A lone tryptophan stood among the leucines, alanines and charged side chains of a largely helical site on the target, a winged helix-turn-helix transcriptional regulator from Actinomycetes.

Target sequence: MSPSLSAEDYTGLLEFRDSVRRFLHWSEQLALASGVTPAQHQLLLAIRGHASGPPTIGEVAGHLLLRHHSVVGLVDRAEHAGLLERRVDPGDGRVVRLQLTPTGLRRLEALAAAHLEEIEGPGPHLRPVRDALGGRAKLRG

Starting minibinder, 84 residues: SRNEEIVEKEFLKLTRAEASVLYKEKAGLDPKTIAEMKSIHDQAMAEEKASVDAASSGDEEAESKAVKTFKKTVKELRKAVKAA

Modelled complex:
Amino acid sequence: MSPSLSAEDYTGLLEFRDSVRRFLHWSEQLALASGVTPAQHQLLLAIRGHASGPPTIGEVAGHLLLRHHSVVGLVDRAEHAGLLERRVDPGDGRVVRLQLTPTGLRRLEALAAAHLEEIEGPGPHLRPVRDALGGRAKLRG
Amino acid sequence: SRNEEIVEKEFLKLTRAEASVLYKEKAGLDPKTIAEMKSIHDQAMAEEKASVDAASSGDEEAESKAVKTFKKTVKELRKAVKAA
């Protein structure tokens, strides 16, 4: 008779959780070494990945699950760092949209490539994450 | 090819090399070796910034020199990572 979970089951769950935590820590350290904070990394991804073109701050706030004024602060710091620019919408002078600078795009693309390489490394437990992202070409796009 | 394209491609190589340095650090590579690699990486980051600044100034000779220096330092880091 066995219980619903064994000691080996708990060890396996711990090892999985620790692997995820180590990956996330590595990711944050790489971003900092590459000239962006982890928050800036997420901001740049939200801007580049927004499906309908350059987003507004409100649209980015939706992606990041942050209050609008918190995103304003992040955008101010990222603009000062030369990673993005505010642009007036050509069709409506009251609307401001966010666009990555060449430097910001360079940072994001390099981070995306390094993360894909790490995710696609050996070990079958990372394959579901890679397959869910739809392949390397989509991540580079 | 354009200096901007060179900087872009070299920065990709630099970031991949730093990812390897961080992995080797976690795997227990000698701290002196890690510190040396991080020093080369920091130098390359400064040289990337200098390349961008030179491009903004419009001084084509300064930009070409800065980009050449950046590329050389990235190569140095990649060699150090491979040797470790």

All structures and effects described here came from computational prediction, and none was measured. Each variant carried mutations in the binder and was compared with the current lead, initially the starting design.

In silico, Glu18 to Phe with His41 to Ile lowered affinity. Glu18, on binder helix 1, had lain against target Leu30 and Ala33, while His41, on helix 2, had hydrogen-bonded to the Ala33 backbone. Isoleucine cannot make that bond, but the variant could not be placed reliably, leaving the cause uncertain. The starting design was kept.

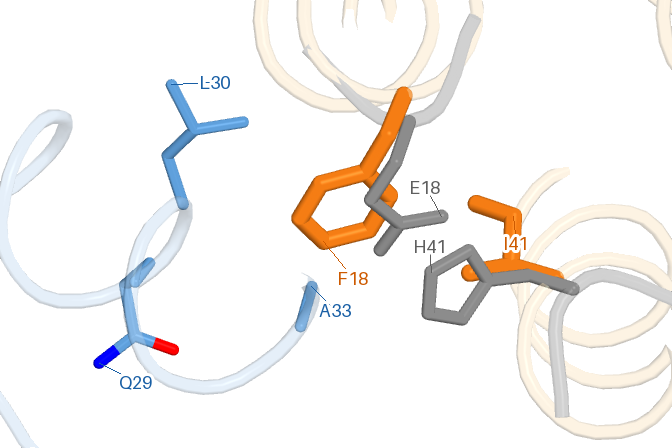
Glu18 to Phe and His41 to Ile, with old side chains gray, new ones orange, and target Gln29, Leu30 and Ala33 blue. Throughout, dashed lines are the polar contacts of just the one model drawn; only those that persist from model to model count as bonds in the text.

Predicted binding after Glu8 to Asp and Lys26 to Glu was far better than that of the current lead. On helix 1, Glu8 had sat near the like charge of target Glu109, whereas the shorter Asp8 formed a salt bridge with target Arg106. Lys26 had only grazed target His25, and Glu26 hydrogen-bonded to target His125, in a loop. Either new pairing could have contributed, and both mutations were carried forward.

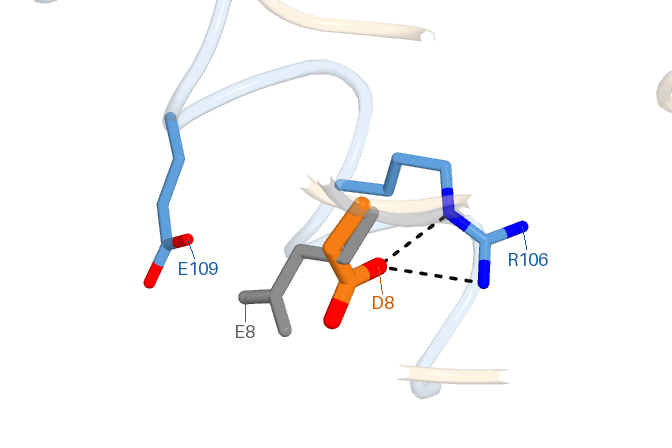
Glu8 to Asp, with target Arg106 and Glu109.

The computed verdict on Thr15 to Ile with Tyr23 to Arg was much improved binding. Ile15 kept the threonine's contacts with target Leu30 and Ala110 and added Ser34, plausibly suiting this mostly nonpolar patch better. Farther along helix 1, Tyr23 had touched target Trp26, Pro124 and His125 and hydrogen-bonded to Glu118. Arg23 traded these contacts for a salt bridge to Glu118. Both mutations entered the current lead.

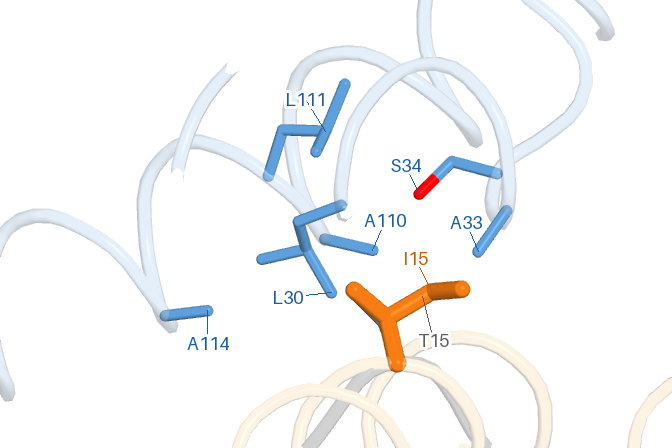
Thr15 to Ile, with target residues including Leu30, Ser34 and Ala110.

When Phe11 to Asp and Arg16 to Glu were applied, predicted binding fell steeply. No dependable complex emerged. In the current lead, Phe11 on helix 1 rested against target Ser34, Arg106, Arg107 and Ala110, and Arg16 paired with target Glu117. Replacing the ring with a small acid and setting glutamate opposite glutamate were both likely liabilities.

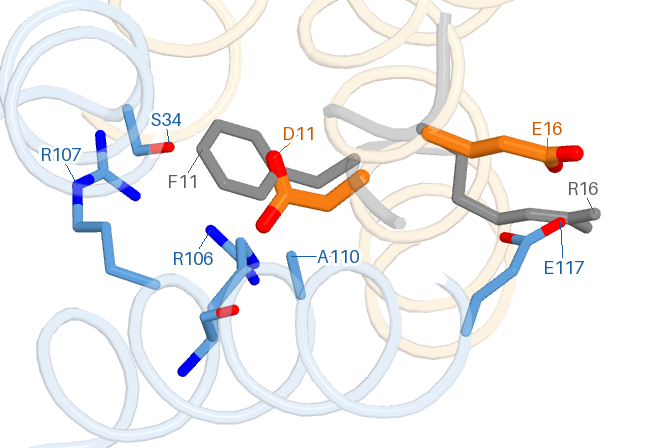
Phe11 to Asp and Arg16 to Glu laid onto the earlier pose, with target Ser34, Arg106, Arg107, Ala110 and Glu117.

Relative to the current lead, Asp8 to Glu with His41 to Ile greatly weakened the modelled association. The salt bridge to target Arg106 dwindled to a glancing contact despite the unchanged charge, suggesting that side-chain length mattered. Ile41 lost the histidine's hold on target Ala33. Binder Phe11 also left target Ser34, and binder Leu12 shifted from target Ala113 to Ala110.

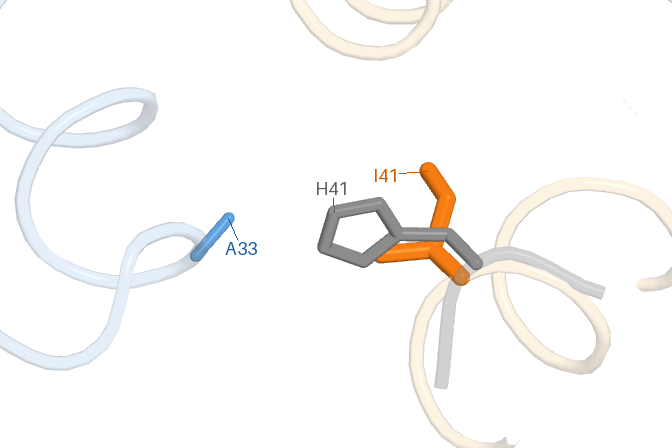
His41 to Ile, with target Ala33.

For the variant with Glu18 to Leu and Glu48 to Ala, binding was predicted to deteriorate sharply. Leu18 still met target Leu30 and Ala33, but Ala48, on helix 2, gave up salt bridges to target Arg106 and Arg107. That loss seemed the likelier cause, although it was not isolated, and binder Phe11 and Leu12 also parted from target Ser34 and Ala113, respectively.

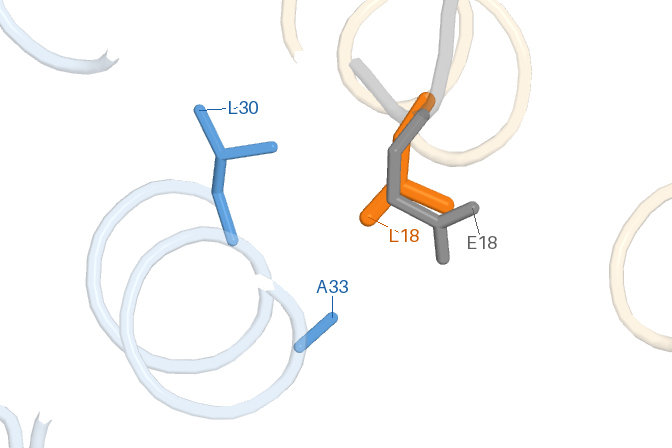
Glu18 to Leu, with target Leu30 and Ala33.

In silico, Phe11 to Asp with Glu18 to Met lowered affinity substantially. Methionine might have preserved the packing on target Leu30 and Ala33, whereas aspartate could hardly cover the surface that the phenyl ring had occupied. Without a trustworthy pose, this remained an inference.

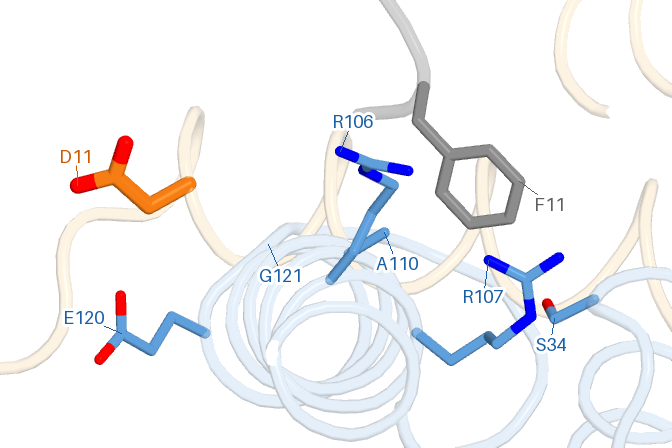
Phe11 to Asp laid onto the earlier pose, with target residues including Ser34, Arg106, Arg107 and Ala110.

Computed binding after Ile15 to Gln and Ala19 to Met was far worse than that of the current lead. The binder adopted a different pose, in which Gln15 merely brushed target Ala39 and Met19 had no consistent partner. Ala19 had nestled against target Trp26 and Leu30, with a backbone hydrogen bond to the tryptophan. Added bulk there, or a polar amide replacing Ile15 beside Leu30, may have disrupted the fit.

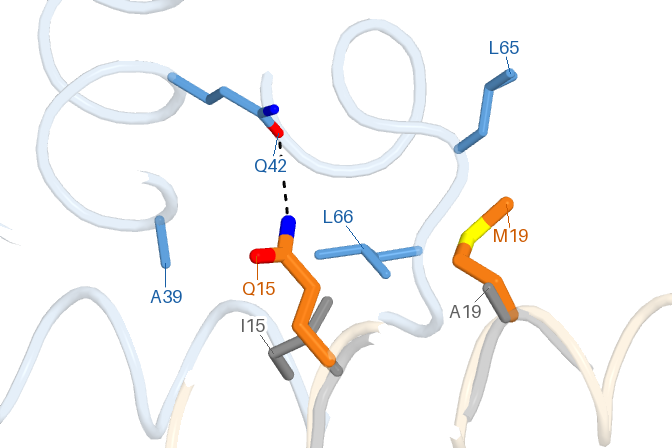
Ile15 to Gln and Ala19 to Met, with the old binder laid onto the new pose beside target Ala39, Gln42, Leu65 and Leu66.

The predicted verdict on His41 to Val with Met45 to Trp was much poorer binding. On helix 2, valine removed the side chain that bonded to target Ala33, and tryptophan may have been too large where Met45 had touched target Ser34. The complex was too uncertain to distinguish these explanations.

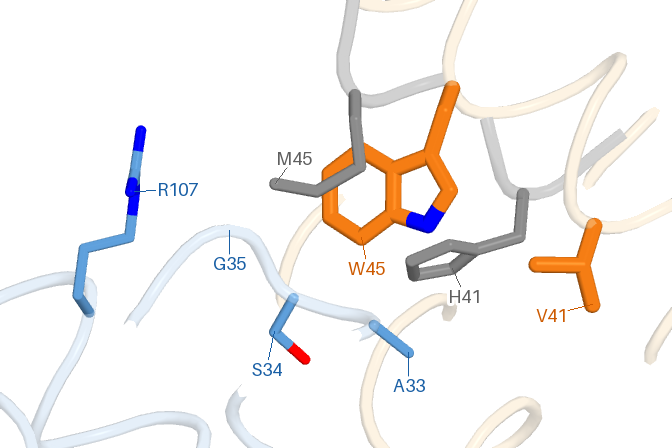
His41 to Val and Met45 to Trp, with target Ala33, Ser34, Gly35 and Arg107.

With Val7 to Ile and His41 to Tyr applied, expected binding dropped markedly. Val7, on helix 1, had leaned on target Arg106, which Ile7 scarcely reached. Tyr41 retained the packing and hydrogen bond at target Ala33, so that bond did not suffice. Although binder Arg16 gained target Ala114, binder Phe11 and Met45 lost target Ser34 and binder Leu22 lost target Trp26, suggesting that the larger side chains altered the seating.

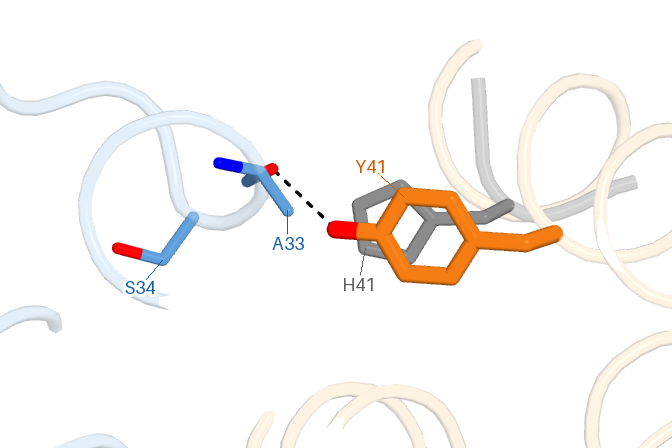
His41 to Tyr, with target Ala33 and Ser34.

Compared with the current lead, Ile15 to Tyr with Arg16 to Glu severely weakened the predicted association. No reliable arrangement was found. Tyrosine may have crowded the patch between target Leu30 and Ala110, while the charge reversal presumably turned attraction to target Glu117 into repulsion.

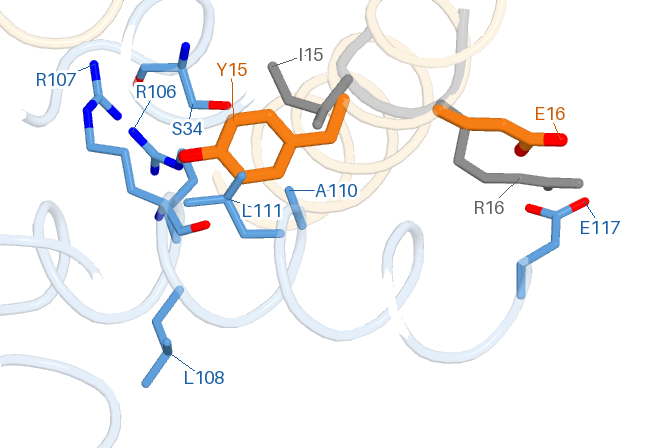
Ile15 to Tyr and Arg16 to Glu laid onto the earlier pose, with target residues including Ser34, Ala110, Leu111 and Glu117.

For the variant with Leu22 to Arg and His41 to Arg, modelled binding deteriorated greatly. Leu22, on helix 1, had spanned target Trp26, Gln29 and Leu30, but Arg22 kept only Gln29, and Arg41 just skimmed target Ala33. Binder Ala19 lost its hydrogen bond to target Trp26, and binder Leu12 its contact with target Ala113. Long, charged side chains appeared ill suited to these mostly nonpolar surfaces.

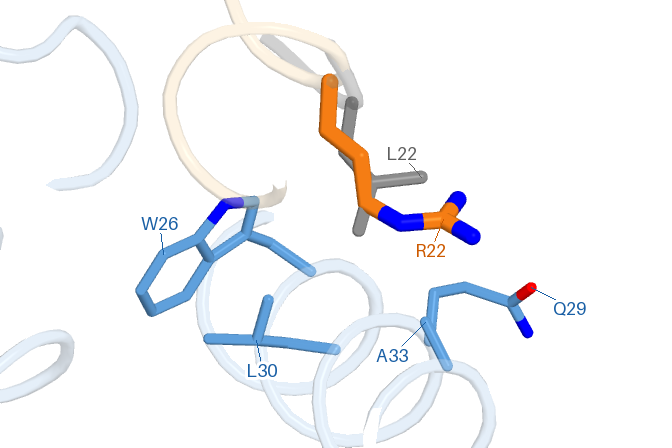
Leu22 to Arg, with target Trp26, Gln29, Leu30 and Ala33.

In silico, Leu12 to Lys with Glu26 to Ala left affinity about the same. Lys12 lay against target Glu109 and Ala110 instead of Ala113, and Ala26 forfeited the hydrogen bond to target His125. Both positions therefore seemed tolerant, unless opposing effects cancelled. Neither mutation was kept.

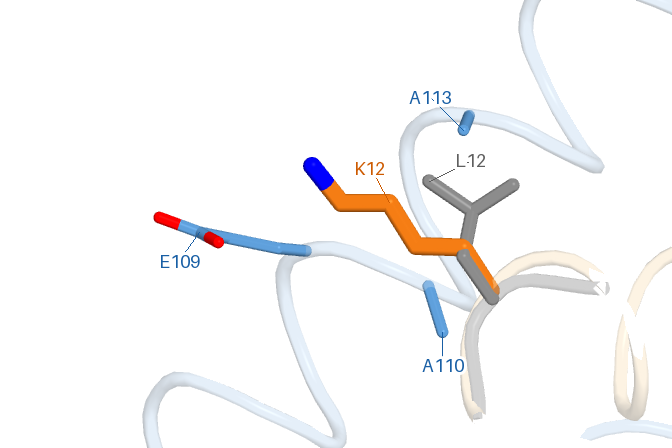
Leu12 to Lys, with target Glu109, Ala110 and Ala113.

Predicted binding after Phe11 to Val and Ile15 to Thr was far below that of the current lead. Both original residues had contacted target Ser34 and Ala110, and shrinking them together probably removed too much nonpolar surface, although the variant yielded no credible pose to confirm this.

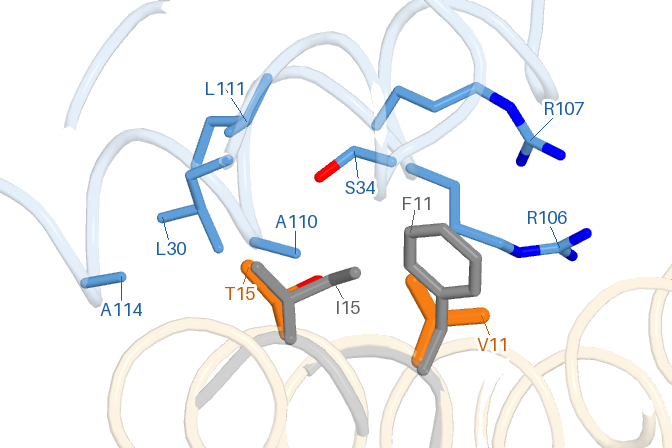
Phe11 to Val and Ile15 to Thr laid onto the earlier pose, with target residues including Leu30, Ser34, Arg106 and Ala110.

The computed verdict on Phe11 to Asp with His41 to Tyr was much weaker binding. The binder's placement was again unresolved. An acid apparently could not replace the ring's packing against target Arg106 and Arg107, despite their positive charge, but the bulkier tyrosine beside target Ala33 may also have contributed.

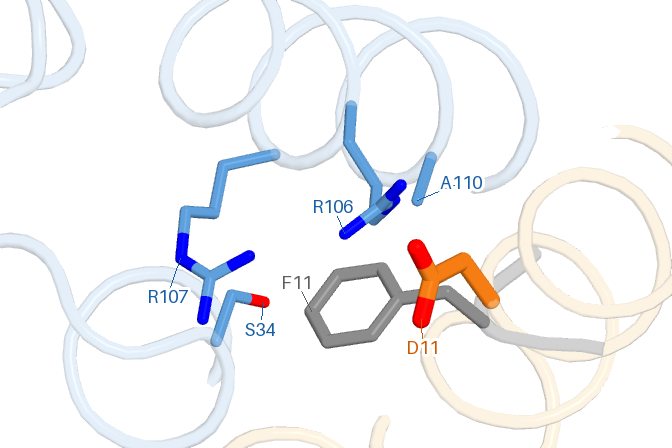
Phe11 to Asp laid onto the earlier pose, with target Ser34, Arg106, Arg107 and Ala110.

When Ile15 to Val and Lys71 to Glu were applied, predicted binding stayed roughly flat. Val15 kept target Leu30 and Ala110 and exchanged Ser34 for Leu111, while binder Leu12 lost target Ala113. Position 71, on binder helix 3, had no stable target contact before or after. A smaller branched hydrocarbon thus seemed adequate at position 15, and the current lead was retained.

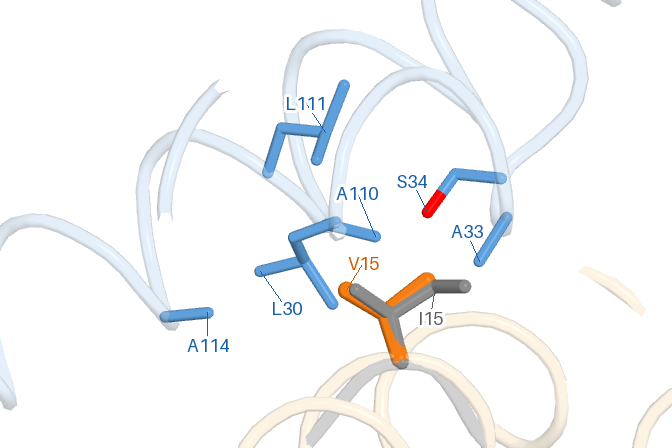
Ile15 to Val, with target residues including Leu30, Ser34, Ala110 and Leu111.

Relative to the current lead, Asp8 to Glu with Arg23 to Glu greatly weakened the computed association. The mutations lengthened the partner of target Arg106 and reversed the charge facing target Glu118. Both salt bridges may have failed, though no well-defined complex was obtained.

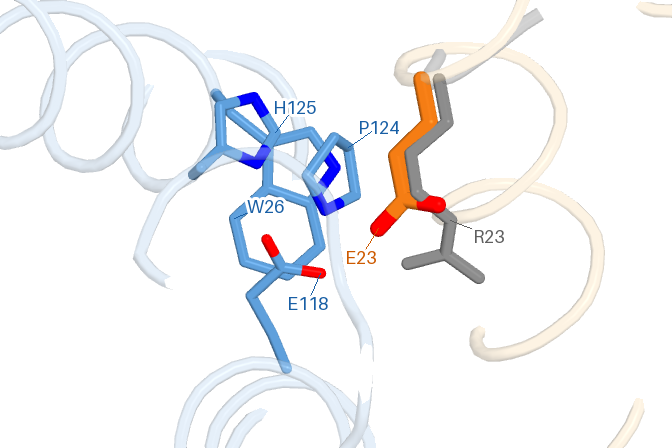
Arg23 to Glu, with target Trp26, Glu118, Pro124 and His125.

The best design overall combined Glu8 to Asp, Thr15 to Ile, Tyr23 to Arg and Lys26 to Glu. It was predicted to bind far better than the starting design, and its interface was modelled with confidence.

Final sequence: SRNEEIVDKEFLKLIRAEASVLRKEEAGLDPKTIAEMKSIHDQAMAEEKASVDAASSGDEEAESKAVKTFKKTVKELRKAVKAA

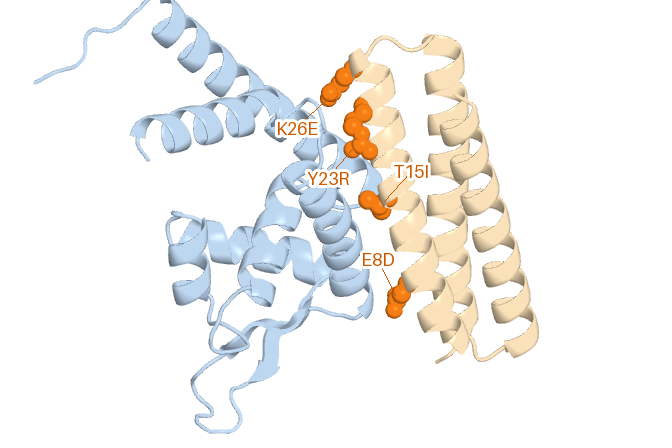
The final complex, with the target pale blue, the binder pale orange, and side chains that differ from the start as orange spheres.

The predictions favored a nonpolar stripe along binder helix 1. It comprised Phe11 against target Ser34, Arg106, Arg107 and Ala110, Ile or Val at position 15 against target Leu30 and Ala110, and a small Ala19 together with Leu22 against target Trp26 and Leu30. Around it they favored complementary charges, with binder Asp8 at target Arg106, binder Glu48 at target Arg106 and Arg107, and binder Arg16 and Arg23 at target Glu117 and Glu118, respectively. On helix 2, they favored retaining His41 and Met45 against target Ala33 and Ser34, and every variant that replaced the histidine ranked lower. Binder positions 12, 26 and 71 appeared more permissive.

Because mutations came in pairs, these individual preferences remained inferences. With that caveat, the predictions disfavored small or acidic residues at binder position 11, polar or bulky ones at 15, added bulk at 7, 19 or 45, arginine at 22, acids at 16 or 23, a longer acid at 8, and loss of the acid at 48.